The target is a DUF192 domain-containing protein from Pseudomonadota: MLAAAGMAAVAGAQIAPIEDLTRFPRAVVEIETRDRVHRFDVRIADTPARQAQGLMFVRDLPADEGMLFVHEKPRPVSMWMKNTYIELDMLFAGADGRIVHIAERARPHSLDTIGTDVPVAAVLEIRGGEVERRGIRVGDRLEWRRVE

The starting antibody Fv, numbered sequentially along each chain (H: heavy, L: light; target residues have no prefix): VH: DVQLQESGPSLVKPSQTLSLTCSVTGDSISGIRWSWIRKFPGNRLEYMGYVNSFGNPYYNPSLKSRISITRDTSKNQYYLDLNSVTTEDTATYYCANRAGYYWGQGTLVTVSA VL: DIVLTQSPATLSVTPGNSVSLSCRASQSVDDRLHWYQQKSHESPRLLIKYASESESGIPSRFSGSGSGTDFTLSINSVETEDFGMYFCQQTLSPPFTFGGGTKLEIK

Every structure and mutation effect here is a computed prediction, not a measurement.

## H:Arg98→Gln

If H:Arg98→Gln were the only change, would predicted binding stay the same? No, it falls sharply. This CDR-H3 arginine forms a salt bridge with Glu32 and a hydrogen bond with the Thr33 backbone. Glutamine is shorter and neutral, so the lost charge pairing probably matters, though the candidate yields no reliable pose to inspect.

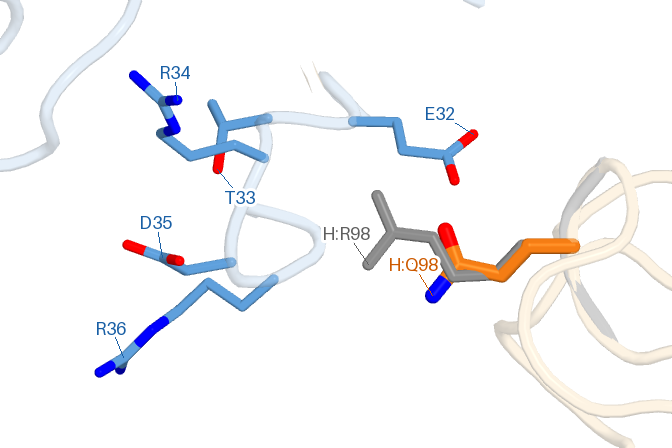
H:Arg98→Gln is overlaid on the earlier pose near Glu32 and Thr33, with the old side chain gray, the new one orange and target residues blue. In every panel, a dashed line is a polar contact in that particular model; the text goes by what most predictions agree on, which may be fewer bonds.

## L:Arg32→Lys

True or false: L:Arg32→Lys leaves predicted binding about equal? False; it is far worse, with no dependable pose. In CDR-L1, arginine pairs with Asp140, rests against Gly139 and hydrogen-bonds to the Val138 backbone. Lysine keeps the charge, but may be unable to span these partners without arginine's broad guanidinium tip.

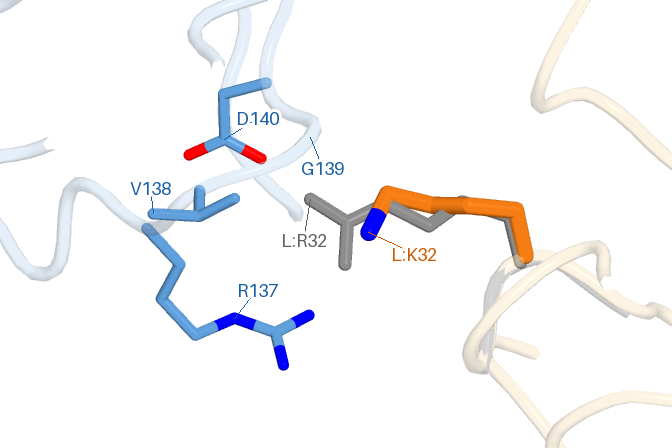
L:Arg32→Lys is overlaid on the earlier pose beside Val138, Gly139 and Asp140.

## H:Phe54→Leu and L:Arg32→Leu

Is predicted binding enhanced by H:Phe54→Leu together with L:Arg32→Leu? No, it is greatly diminished, and the complex cannot be placed with confidence. The CDR-H2 phenylalanine lies against Val28, Glu30 and the stretch from Glu143 to Arg145, while leucine in the light chain cannot pair with Asp140. Either mutation could be responsible.

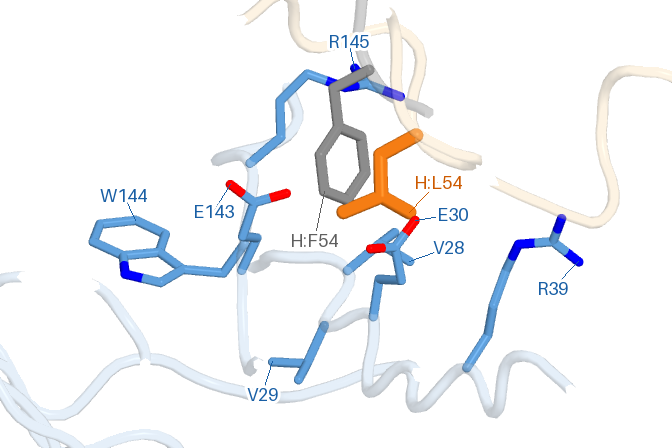
H:Phe54→Leu is shown near Val28, Glu30 and Trp144.

## H:Phe54→Leu

Will H:Phe54→Leu alone strengthen the modelled interaction? Yes, and this candidate becomes the parent sequence. Leucine still touches Val28, Glu30 and Trp144, and its backbone hydrogen-bonds to Arg145. H:Arg33 gains a salt bridge with Glu30, and H:Tyr50 a hydrogen bond with Glu143. A smaller hydrophobic group may let these neighbors settle better. The result also points to L:Arg32→Leu as the previous candidate's problem.

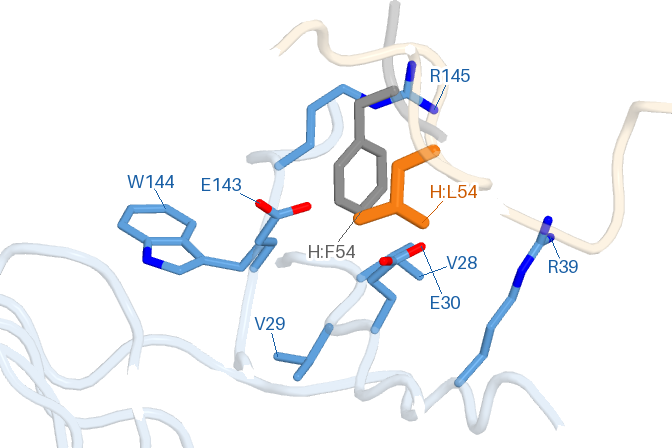
H:Phe54→Leu is shown with Val28, Glu30, Trp144 and Arg145.

## H:Gly31→Asn and L:Pro94→Leu

What's the predicted outcome of H:Gly31→Asn with L:Pro94→Leu? An improvement, so both join the parent sequence. The CDR-H1 asparagine grazes Val37, as glycine did, and also Arg39. The CDR-L3 leucine touches Arg141 more lightly than proline did. H:Ser53 now hydrogen-bonds to Arg39 through its side chain instead of its backbone. These small shifts don't clearly explain the gain, and neither mutation can take sole credit.

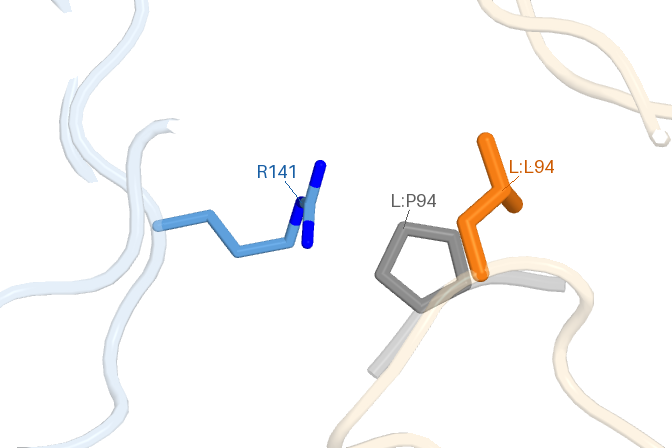
L:Pro94→Leu is shown beside Arg141.

## H:Leu54→Asn

With H:Leu54→Asn as the only difference, would predicted binding hold steady? No, it drops steeply. Asparagine still touches Arg145 but leaves Val28, Glu30 and Trp144, and H:Arg33 and H:Asn56 lose hydrogen bonds to the target's backbone. Since asparagine is close to leucine in size, this patch seems to need a nonpolar side chain.

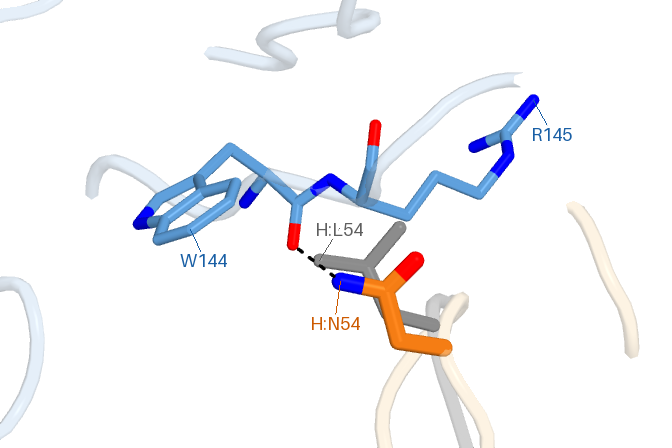
H:Leu54→Asn is shown near Trp144 and Arg145, with the old binder overlaid on the new pose.

## H:Arg98→Tyr

True or false: H:Arg98→Tyr should bind about as well as the parent sequence? False; the prediction is much worse and gives no trustworthy pose. Arginine here engages Glu32 and the backbones of Thr33 and Arg34. Tyrosine offers bulk and a hydroxyl but, like glutamine, no positive charge, which may be what both lack.

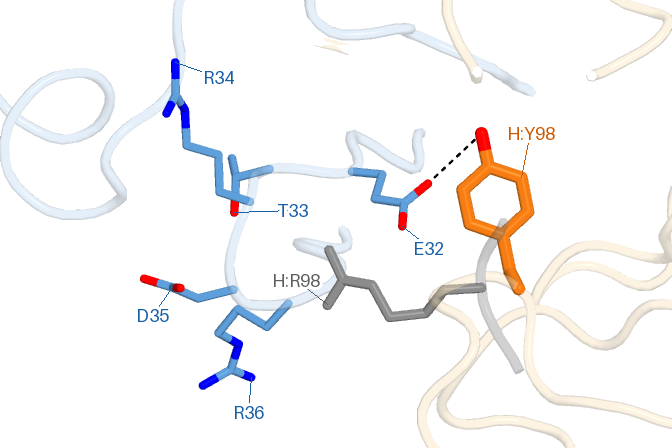
H:Arg98→Tyr is shown with Glu32, Thr33 and Arg34.

## H:Ile32→Thr

Does H:Ile32→Thr enhance predicted binding? Yes, and it enters the parent sequence. In CDR-H1, isoleucine sits against Val37, whereas the smaller, more polar threonine only brushes it. H:Tyr101 gains a hydrogen bond to the Arg34 backbone. The benefit may be indirect, coming from a slight reseating of the loops.

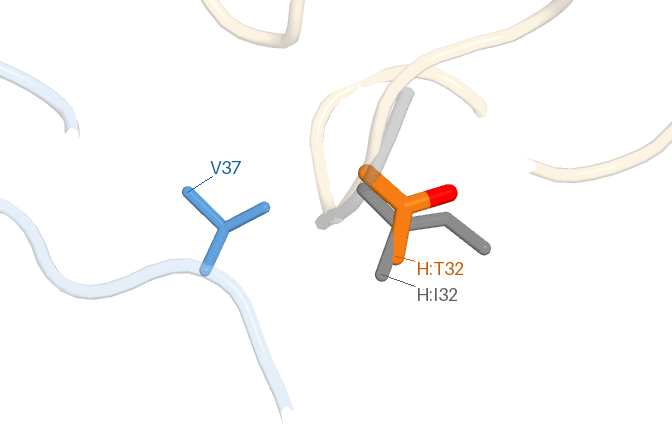
H:Ile32→Thr is shown next to Val37.

## H:Tyr101→Asp

Is H:Tyr101→Asp expected to grip the target more strongly? No, about as strongly, and tyrosine stays. Aspartate makes no lasting contact from this CDR-H3 position, so the hydrogen bond to Arg34 disappears, as does one from H:Arg98 to the Asp35 backbone. L:Leu92 gains a backbone hydrogen bond to Arg141. The tyrosine's bond looks dispensable, and is unlikely to explain the previous gain alone.

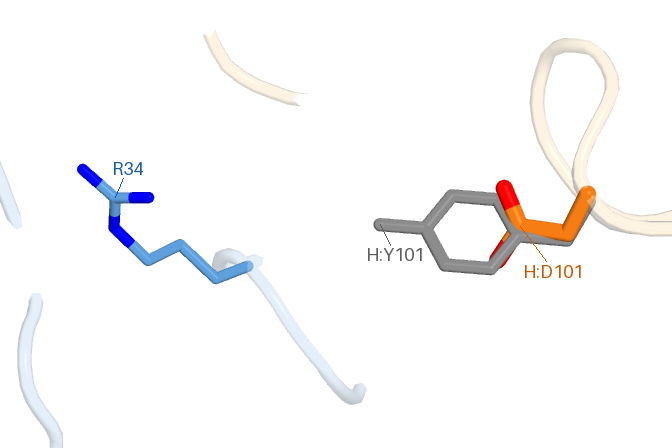
H:Tyr101→Asp is shown near Arg34.

## L:Tyr50→Phe

What does L:Tyr50→Phe do to predicted binding? Nothing meaningful, and the parent sequence stands. Either ring lies against Arg34 from CDR-L2, suggesting that the aromatic surface makes this contact and the hydroxyl adds little.

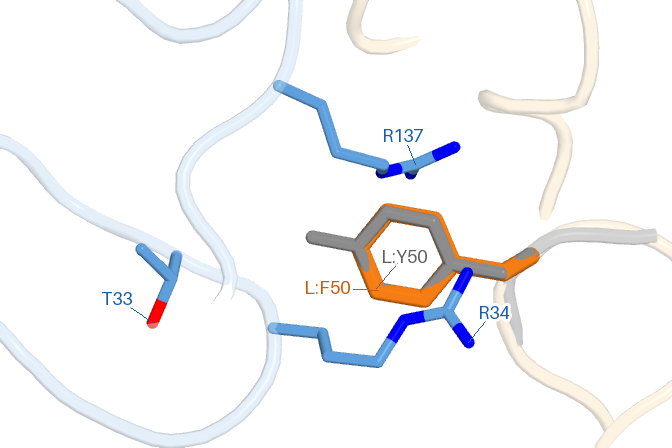
L:Tyr50→Phe is shown with Thr33, Arg34 and Arg137.

## H:Tyr50→Phe and H:Tyr58→Asn

Would predicted binding be unchanged by H:Tyr50→Phe plus H:Tyr58→Asn, both in CDR-H2? No, it decreases. Phenylalanine still touches Glu143 but lacks tyrosine's hydrogen bonds to it and Arg141. Asparagine replaces a ring contact with a hydrogen bond to Glu143. H:Arg33 also loses its salt bridge there. A weakened polar network is a plausible cause, though the mutations' effects can't be separated.

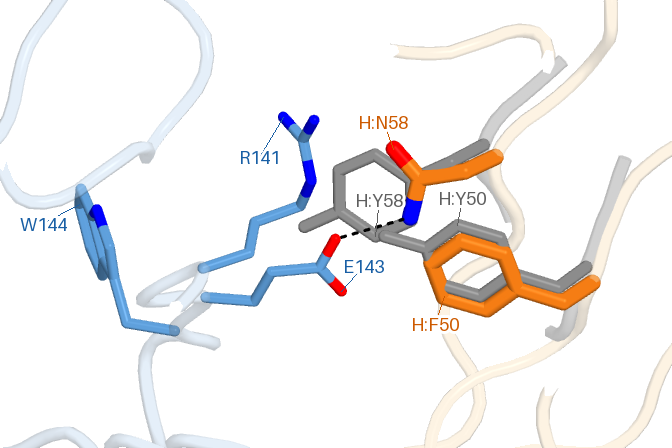
H:Tyr50→Phe and H:Tyr58→Asn are shown with Arg141, Glu143 and Trp144.

## L:Arg32→Tyr

True or false: L:Arg32→Tyr matches the parent sequence in predicted binding? False; it falls far short. Tyrosine keeps the contacts with Val138 and Gly139, but trades the Asp140 salt bridge for hydrogen bonds. Taken with lysine and leucine, this suggests the site needs both arginine's charge and its shape.

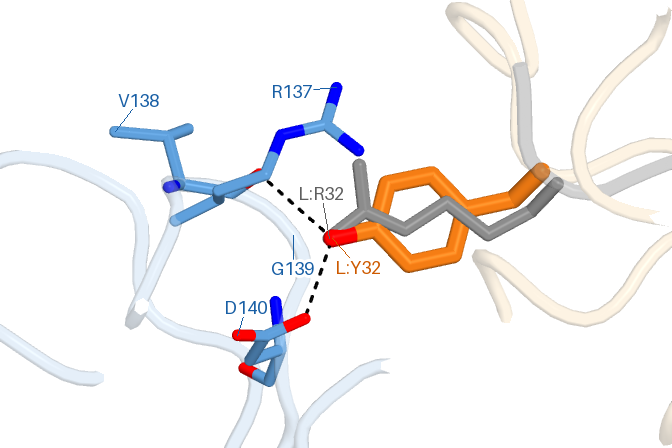
L:Arg32→Tyr is shown with Val138, Gly139 and Asp140.

## H:Asn52→Leu

Is modelled binding enhanced by H:Asn52→Leu? No, it is heavily reduced. This CDR-H2 asparagine touches Glu30 and hydrogen-bonds to Glu143. Leucine touches both but cannot make that bond, and H:Arg33 and H:Asn56 lose their holds on the target's backbone. A greasy group between acidic side chains probably leaves them short of polar partners.

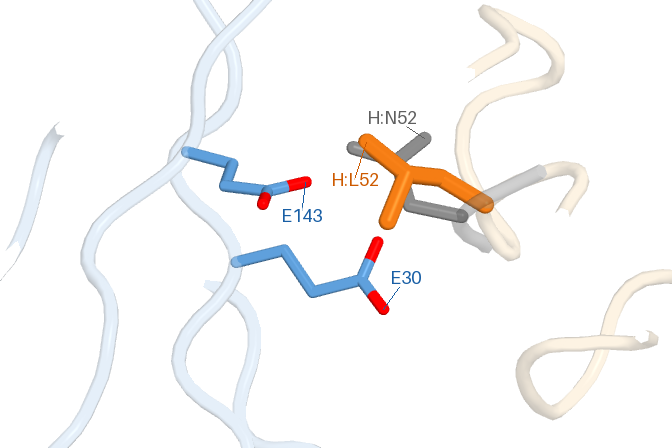
H:Asn52→Leu is shown with Glu30 and Glu143.

## H:Asn31→Val and L:Phe96→Ile

Will H:Asn31→Val with L:Phe96→Ile tighten predicted binding? No, it stays about level, and neither is kept. Valine skims Val37 but no longer Arg39. In CDR-L3, isoleucine gives up phenylalanine's contact with Arg141, while L:Leu92 and L:Leu94 engage that arginine more closely, perhaps compensating.

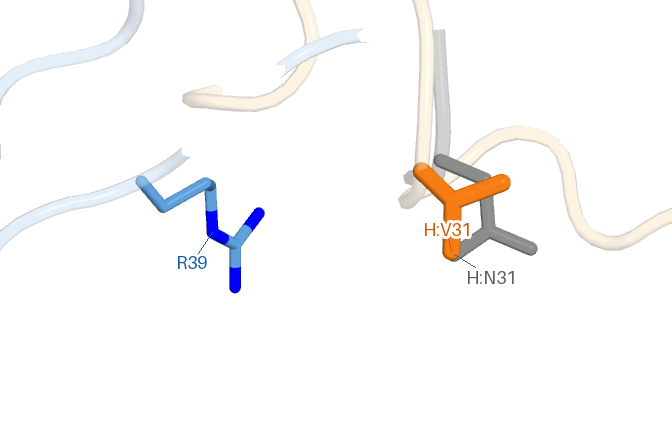
H:Asn31→Val is shown near Arg39.

## What the target wants

The best design carries H:Gly31→Asn, H:Ile32→Thr, H:Phe54→Leu and L:Pro94→Leu, and is predicted to bind far better than the start: VH: DVQLQESGPSLVKPSQTLSLTCSVTGDSISNTRWSWIRKFPGNRLEYMGYVNSLGNPYYNPSLKSRISITRDTSKNQYYLDLNSVTTEDTATYYCANRAGYYWGQGTLVTVSA VL: DIVLTQSPATLSVTPGNSVSLSCRASQSVDDRLHWYQQKSHESPRLLIKYASESESGIPSRFSGSGSGTDFTLSINSVETEDFGMYFCQQTLSLPFTFGGGTKLEIK

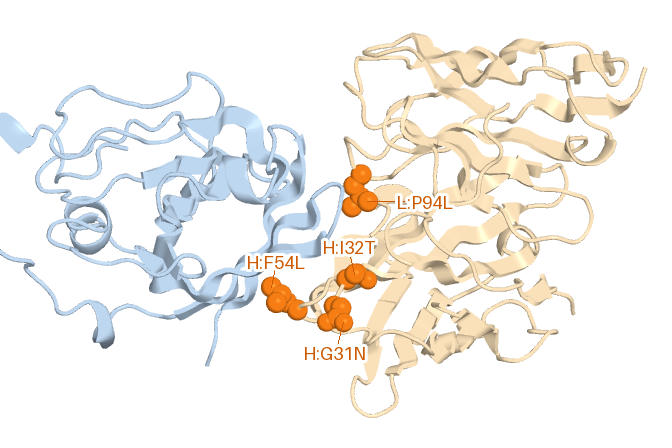
The final complex shows the target in pale blue, the binder in pale orange and the changed side chains as orange spheres.

The predictions favor arginines facing the target's acidic residues: H:Arg98 at Glu32 and L:Arg32 at Asp140, both also reaching nearby backbone. H:Arg33, never mutated, bridges Glu30, Glu32 and Glu143. Around Glu143 they favor hydrogen-bond donors, namely H:Asn52 and probably H:Tyr50. The Val28 and Trp144 patch prefers a compact hydrophobic side chain, with H:Leu54 ahead of phenylalanine and far ahead of asparagine. Near Val37, H:Thr32 is preferred to isoleucine.

There appears to be more freedom at H:Tyr101, at L:Tyr50 if the ring is kept, and at H:Asn31 and L:Phe96, tested only together. The changes to avoid are replacing H:Arg98 or L:Arg32 (even with lysine, for the latter), making H:Leu54 polar, and stripping hydrogen bonds from around Glu143.